# Antibody Fv variants against an Actinomycetes nitroreductase

The target is a nitroreductase from Actinomycetes: MKRIRRKGGGKLMGMNALVLTTTGRKSGEPRESPVGWFPGQDGSWIIVASAAGAAKNPAWYYNLSAHPDKAQVQIGSRKVDVVAEQLHGEERIGAWRQITTAAPRFAQYQVKTDRELPIIRLIPRSPD

The starting Fv, numbered sequentially along its heavy (H:) and light (L:) chains: VH: QVQLQESGPGLVKPSQTLSLTCSFSGFSLNTLGMRVGWIRQPSGKGLEWLAYILFDDDKAYNPSLKSRLTISKDTSKNQVSLKITSVTAADTAVYFCARDYQKYIDYWGQGTLVTVSS VL: DIQMTQSTSSLSASVGDRVTITCRASQRISNYLAWYQQKPGKAVKLLIYNANRLQSGVPSRFSGSGSGTDYTLTISSLQQEDFATYFCQQSYSDAVTFGQGTKLEIK

Computed backbone of the complex, before any changes:
């Protein structure tokens, strides 16, 4: 995580990475996770709840389900509060195509599991 | 189109269990930040939140009523149900089903009146 | 629990008036505040979310403002259809609470 927080950000397994801070669904405590990201619309970030193809979603997905509005992204020195939403339908189909084109290993993760890998948009929650 | 419709018994005797069902359409609980729940309003009074349920069976209850409340869902029927045990006249109210998305209630049912009376 | 207080239970006003309804939280709620409109025989309607965001389909004469513990709903030019009861709601805590309501009546 220290490398991801350095100026300019860092990489995780050859991908651009961020530190995602979520709020524990029961505890309310902050939880930090390194997550690879893809560019989204209007300055948003796209992340995938892949857990490398594991049978269960990563813990941060369940934390976001309970507290979608209590999350933060850090890339380098930049910290941004975000709101999470899940992509569905045509929007998910388009995002999945872009993700697997940019990072083909995500198609391999999907093959390892019966769950459809959730695709999450993190939307900056800056002062309006 | 998003729709929520409440169904309930109309009249319940004191000490019995009140059972309510919300049937919904036009959306799925299986999305991040989506929850469905219940709010009630006694005649001429304010709104009181009762409970919410998420797609993964995570639940939240009004702390002052928690021991008497049970919320559940039937995903195959797009239904959410609420039970209130040991009812009294204080439980007489209009009961609303509500969709809460991203922590704000953007759709409400029309409400169903439940009267607790001997 | 976070208590939401609407100090005015009833307001009288005329069509064309500017109306302000206030809501106070018992602690800071970081703009996790919504305003709802309730009319007899109609579904409750979300007007304002996140303290100052207008819900889709709501007329622009409605606006929300405030921060910290003090929040305000404003109707800039009251219309006949705006006579209703208005509730504020906090969603900062898991235990959601509402204000007591403010009934807006024809003068």
């Amino acid at each position: 995580m220290k490398r991801i927080r350095r100026k300019g950000g860092g990489k995780l397994m050859g991908m651009n990475a961020l530190v995602l801070t979520t709020t524990g669904r029961k505890s309310g405590e902050p939880r930090e996770s390194p997550v690879g990201w893809f560019p989204g619309q209007d300055g948003s970030w796209i992340i995938v709840a892949s857990a490398a193809g594991a049978a269960k979603n990563p813990a941060w997905y369940y934390n976001l389900s309970a507290h979608p509005d209590k999350a933060q992204v850090q890339i380098g020195s930049r910290k941004v509060d975000v709101v999470a939403e899940q992509l569905h339908g045509e929007e998910r189909i388009g995002a999945w195509r872009q993700i697997t084109t940019a990072a083909p290993r995500f198609a391999q993760y999907q093959v390892k599991t019966d769950r459809e890998l959730p695709i999450i948009r993190l939307i900056p929650r800056s002062p309006d | 189109q998003v729709q929520l419709q409440e169904s309930g018994p109309g009249l319940v005797k004191p000490s019995q269990t009140l059972s309510l069902t919300c049937s919904f359409s036009g959306f799925s609980l299986n999305t991040l930040g989506m929850r469905v729940g219940w709010i009630r309003q006694p005649s001429g009074k304010g709104l009181e939140w009762l409970a919410y349920i998420l797609f993964d069976d995570d639940k939240a209850y009004n702390p002052s009523l928690k021991s008497r409340l049970t919320i559940s869902k039937d995903t195959s029927k797009n239904q959410v149900s609420l039970k209130i045990t040991s009812v009294t006249a204080a439980d007489t109210a209009v009961y609303f089903c509500a969709r809460d998305y991203q922590k704000y209630i953007d759709y409400w049912g029309q409400g169903t009146l439940v009267t607790v009376s001997s | 629990d976070i208590q939401m207080t609407q100090s005015t239970s009833s307001l009288s006003a005329s069509v064309g008036d500017r109306v302000t309804i206030t809501c106070r939280a018992s602690q800071r709620i970081s703009n996790y505040l919504a305003w709802y409109q309730q009319k007899p025989g109609k579904a409750v309607k979300l007007l304002i979310y996140n303290a100052n965001r207008l819900q889709s389909g709501v007329p622009s004469r409605f606006s929300g403002s405030g921060s910290g513990t003090d929040y305000t709903l404003t109707i800039s030019s009251l219309q006949q259809e705006d006579f209703a009861t208005y509730f504020c709601q906090q969603s900062y805590s898991d235990a959601v609470t509402f204000g007591q309501g403010t009934k807006l009546e024809i003068k």

All structures here are models, and every effect on binding is computed from them rather than measured.

## Round 1: H:Q102E

With H:Q102E installed, the Fv is predicted to be a poorer binder. The mutation replaces a neutral amide in CDR-H3 with a carboxylate, but neither version docks convincingly, so contacts cannot explain the drop. The starting design remains the current lead.

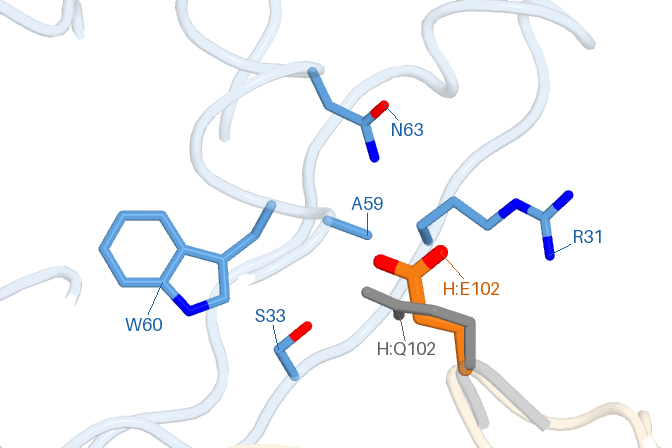
H:Q102E near target Arg31, Ser33, Ala59, Trp60 and Asn63, with the old binder laid onto the new pose (old side chain gray, new orange, target residues blue). In every panel, a dashed line is a polar contact in that particular model; the text goes by what most predictions agree on, which may be fewer bonds.

## Round 2: H:A60Y

Next is H:A60Y, and predicted affinity improves. The Fv now has a well-defined placement, with H:Tyr60 of CDR-H2 hydrogen-bonding to the backbone of Arg25 in a target loop. Alanine has neither the reach nor the hydroxyl for that bond, which may help anchor the complex. This becomes the current lead.

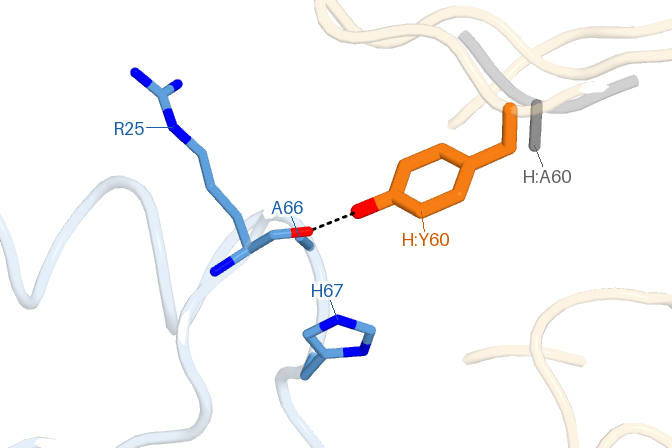
H:A60Y with target Arg25, Ala66 and His67.

## Round 3: H:G33T

H:G33T appears in the model to impair binding severely. H:Gly33 of CDR-H1 only grazes target Ser65 and Pro68, yet with threonine there is no reliable docking. A branched side chain may crowd the end of the target helix, or the loop may need glycine's backbone freedom. Glycine stays.

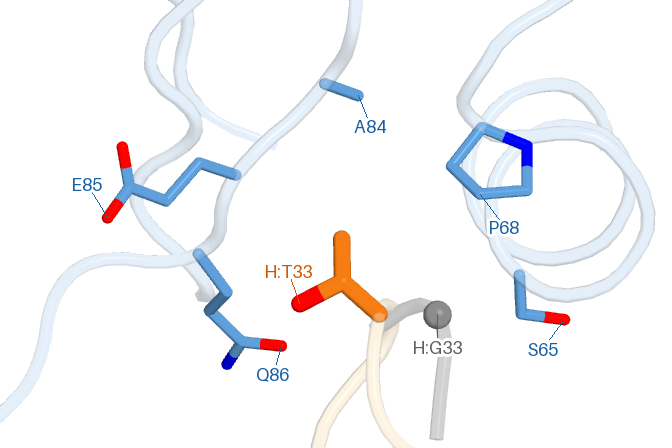
H:G33T with target Ser65, Pro68, Ala84, Glu85 and Gln86.

## Round 4: H:Y101T

The model suggests that H:Y101T leaves affinity far lower than before. H:Tyr101 merely brushes target Glu85, too little contact to explain why the variant's placement becomes uncertain. Perhaps the ring supports the shape of CDR-H3. The current lead keeps it.

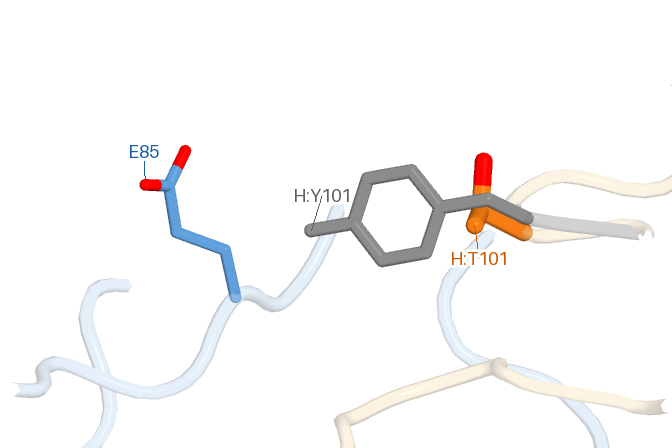
H:Y101T beside target Glu85, with the variant laid onto the earlier pose.

## Round 5: H:F55L

For H:F55L, predicted affinity rises relative to the current lead. In CDR-H2, H:Phe55 rests against target Tyr61 alone, whereas leucine meets Tyr61, Tyr62 and Ser65. The smaller, nonplanar side chain probably fits this helix face better. The H:Gly33 backbone also gains a hydrogen bond to target Ser65, while H:Leu54 loses contact with that serine. The mutation is carried forward.

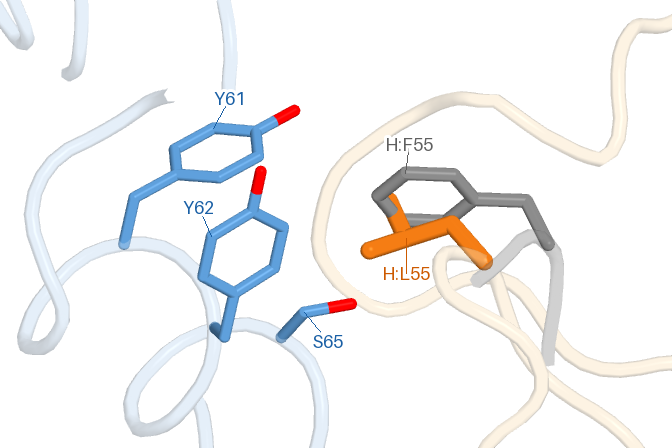
H:F55L with target Tyr61, Tyr62 and Ser65.

## Round 6: H:L32W

With H:L32W in place, we expect a far weaker binder. H:Leu32 of CDR-H1 nestles between the target's helix (Tyr61, Leu64, Ser65) and strands (Ala84, Ile120), and its backbone hydrogen-bonds to Gln86. The tryptophan variant finds no convincing fit, presumably because the indole is too large for this mostly hydrophobic pocket. The current lead stands.

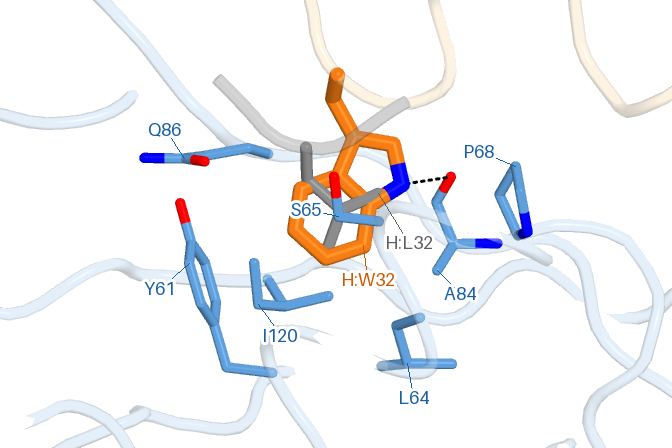
H:L32W among target Tyr61, Leu64, Ser65, Ala84, Gln86 and Ile120.

## Round 7: L:S30R

On to L:S30R, where computed affinity is roughly maintained. L:Ser30 of CDR-L1 hydrogen-bonds to Asp128, the target's last residue. Arginine only skims it and forms no salt bridge, despite the complementary charge. A contact with a probably mobile chain end may be worth little either way. Serine is retained.

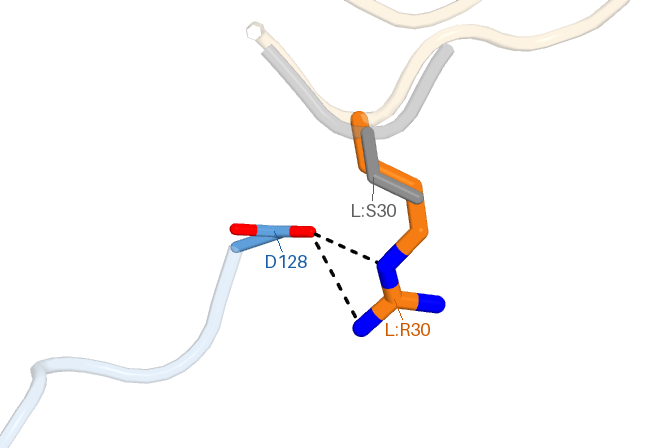
L:S30R beside target Asp128.

## Round 8: H:D56T

H:D56T appears to have little effect on modelled binding. H:Asp56 of CDR-H2 forms a salt bridge with target Arg25 and lies against Tyr62; threonine keeps only the latter contact. Target Ser65 also loses its packing with H:Leu32 and its hydrogen bond to H:Gly33, and H:Leu55 parts from target Tyr61.

The contacts do not explain why so much is lost so cheaply, though an exposed salt bridge often gives little net gain over hydration. The mutation is not adopted.

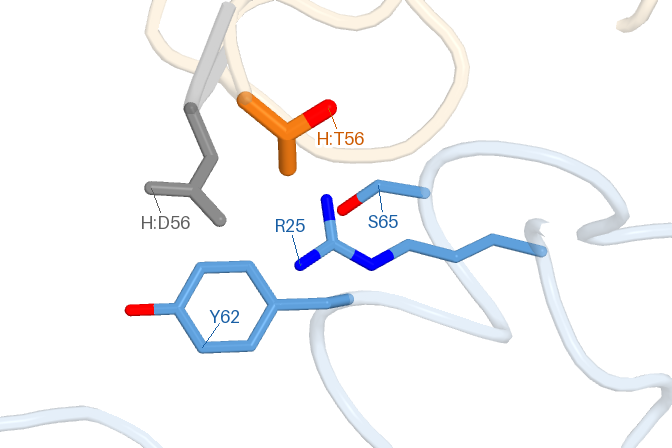
H:D56T with target Arg25, Tyr62 and Ser65.

## Round 9: H:L54T

The model puts affinity far lower after H:L54T. H:Leu54 of CDR-H2 sits against Ala66 of the target helix, and with threonine the complex is no longer well defined. The shorter, more polar side chain may fail to cover that methyl group or to support its own loop. Leucine stays.

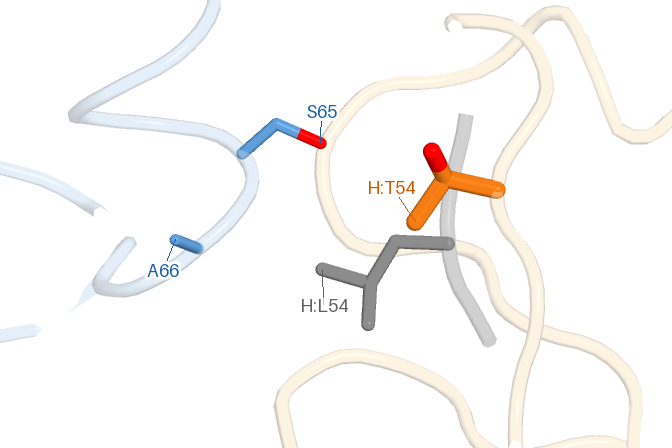
H:L54T with target Ser65 and Ala66.

## Round 10: H:K103Y

For H:K103Y, predicted affinity falls steeply. H:Lys103 of CDR-H3 hydrogen-bonds to target His67 and lies along Asp69, forming a salt bridge with it despite the nearby positive charge of target Lys70. The tyrosine variant cannot be placed reliably. Loss of the charge pair is a plausible cause, and the ring's bulk may add to it. The current lead is unchanged.

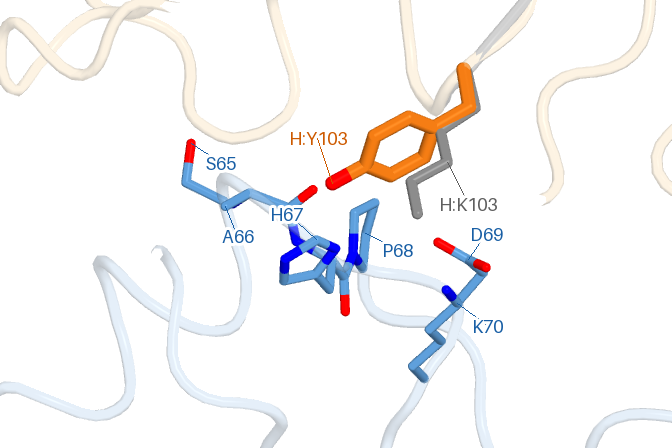
H:K103Y beside target Ser65 through Lys70, with the variant laid onto the earlier pose.

## Round 11: H:L32K

Carrying H:L32K, the Fv is predicted to be a much poorer binder. Leucine's seat between the target helix and strands gives way to an uncertain docking. Lysine is slimmer than tryptophan, so the likelier problem here is burying a charge beside target Leu64 and Ile120. The mutation is dropped.

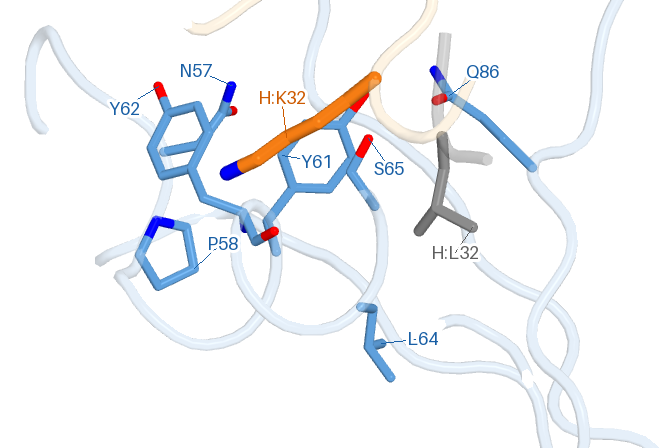
H:L32K near target Tyr61, Tyr62, Leu64, Ser65 and Gln86, with the variant laid onto the earlier pose.

## Round 12: H:Q102Y

With H:Q102Y, computed affinity worsens. In the current lead, H:Gln102 leans on target Pro68 and hydrogen-bonds to the Ala84 backbone. Tyrosine keeps both and adds packing against Val83 and Ala84. Elsewhere, H:Gly33 pairs backbone to backbone with target Ser65, H:Tyr60 meets target Lys26, and H:Lys103 settles against target His67.

The only loss is the hydrogen bond from L:Tyr32 to target Arg125, so the contacts do not readily explain the result. Taken with the glutamate variant, it suggests a preference for a slim, neutral side chain. Glutamine stays.

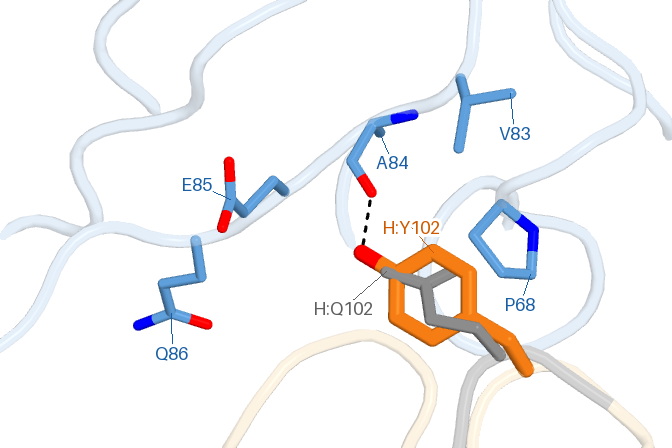
H:Q102Y with target Pro68 and Val83 through Gln86.

## Round 13: H:K103R

H:K103R appears to weaken predicted binding. Arginine still hydrogen-bonds to target His67 and adds a bond to the Ala66 backbone, but it gives up lysine's packing and salt bridge with Asp69. Positive charge alone seems insufficient: both replacements at this position point to a charge that must sit beside target Asp69. Lysine is retained.

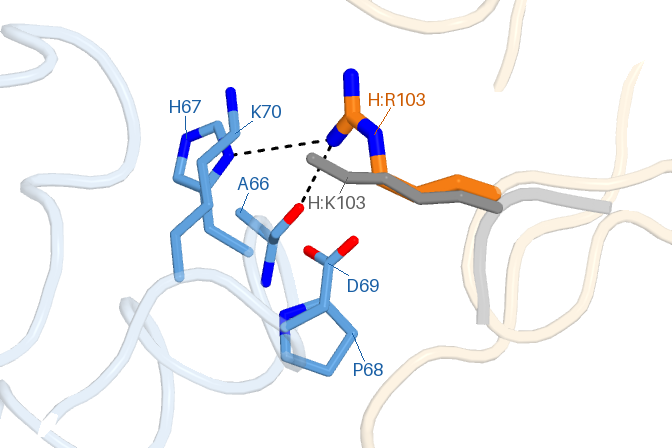
H:K103R with target Ala66 through Lys70.

## Round 14: H:L32I

The model suggests that H:L32I leaves affinity far higher than before. Isoleucine keeps all of leucine's partners, including the backbone hydrogen bond to target Gln86, and extends its packing to Glu85 and Gln86. Moving the branch toward the backbone apparently improves the fit against the strand, without tryptophan's bulk or lysine's charge.

H:Thr31 now rests against target His88, H:Tyr60 meets target Lys26, and the bond from H:Gly33 to target Ser65 becomes backbone to backbone. L:Tyr32 loses its bond to target Arg125, which therefore looks dispensable. The mutation is kept.

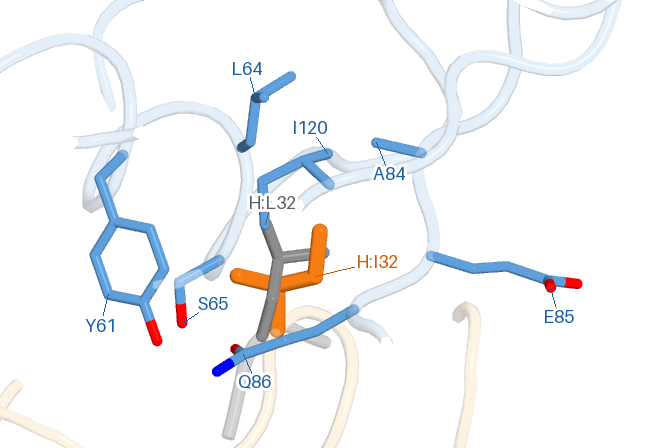
H:L32I among target Tyr61, Leu64, Ser65, Ala84, Glu85, Gln86 and Ile120.

## H:A60Y, H:F55L and H:L32I together

The best design overall carries these three mutations and is predicted to bind far better than the start, through a well-defined interface.

Its sequence: VH: QVQLQESGPGLVKPSQTLSLTCSFSGFSLNTIGMRVGWIRQPSGKGLEWLAYILLDDDKYYNPSLKSRLTISKDTSKNQVSLKITSVTAADTAVYFCARDYQKYIDYWGQGTLVTVSS VL: DIQMTQSTSSLSASVGDRVTITCRASQRISNYLAWYQQKPGKAVKLLIYNANRLQSGVPSRFSGSGSGTDYTLTISSLQQEDFATYFCQQSYSDAVTFGQGTKLEIK

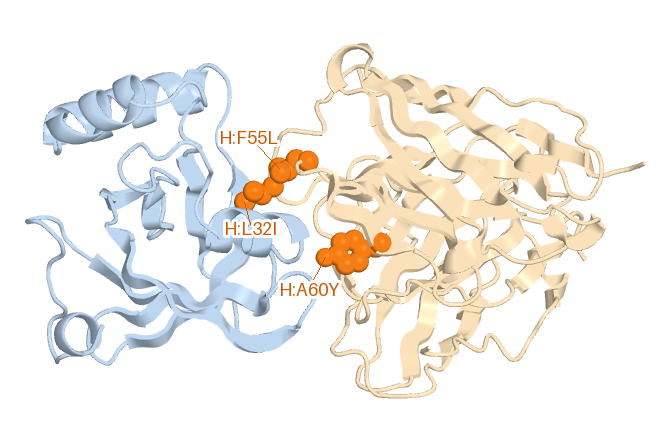
The final complex, with the target pale blue, the binder pale orange, and the H:A60Y, H:F55L and H:L32I side chains as orange spheres.

## What this target wants

The predictions favor a mainly heavy-chain interface with medium-sized aliphatic residues around the target's Tyr61–Ala66 helix. H:Ile32 fills the pocket between helix and strands, H:Leu55 follows the helix face, and H:Leu54 covers Ala66. H:Gly33 and H:Tyr101 are worth preserving, possibly for loop shape.

Around that core, they favor well-placed polar groups: H:Tyr60 reaching the target's Arg25 backbone, neutral H:Gln102 at its Ala84 backbone, and H:Lys103 at its His67 and Asp69. H:Asp58 pairs with target Arg25 and Lys26, and L:Tyr32 bonds to target Asp69, though neither was varied. H:Asp56 and L:Ser30 each tolerate the one replacement tried.

They argue against large rings or charge at H:32, threonine at H:33, H:54 or H:101, glutamate or tyrosine at H:102, and tyrosine or even arginine at H:103. In these models, a side chain's shape and placement seem to matter more than how many neighbors it touches.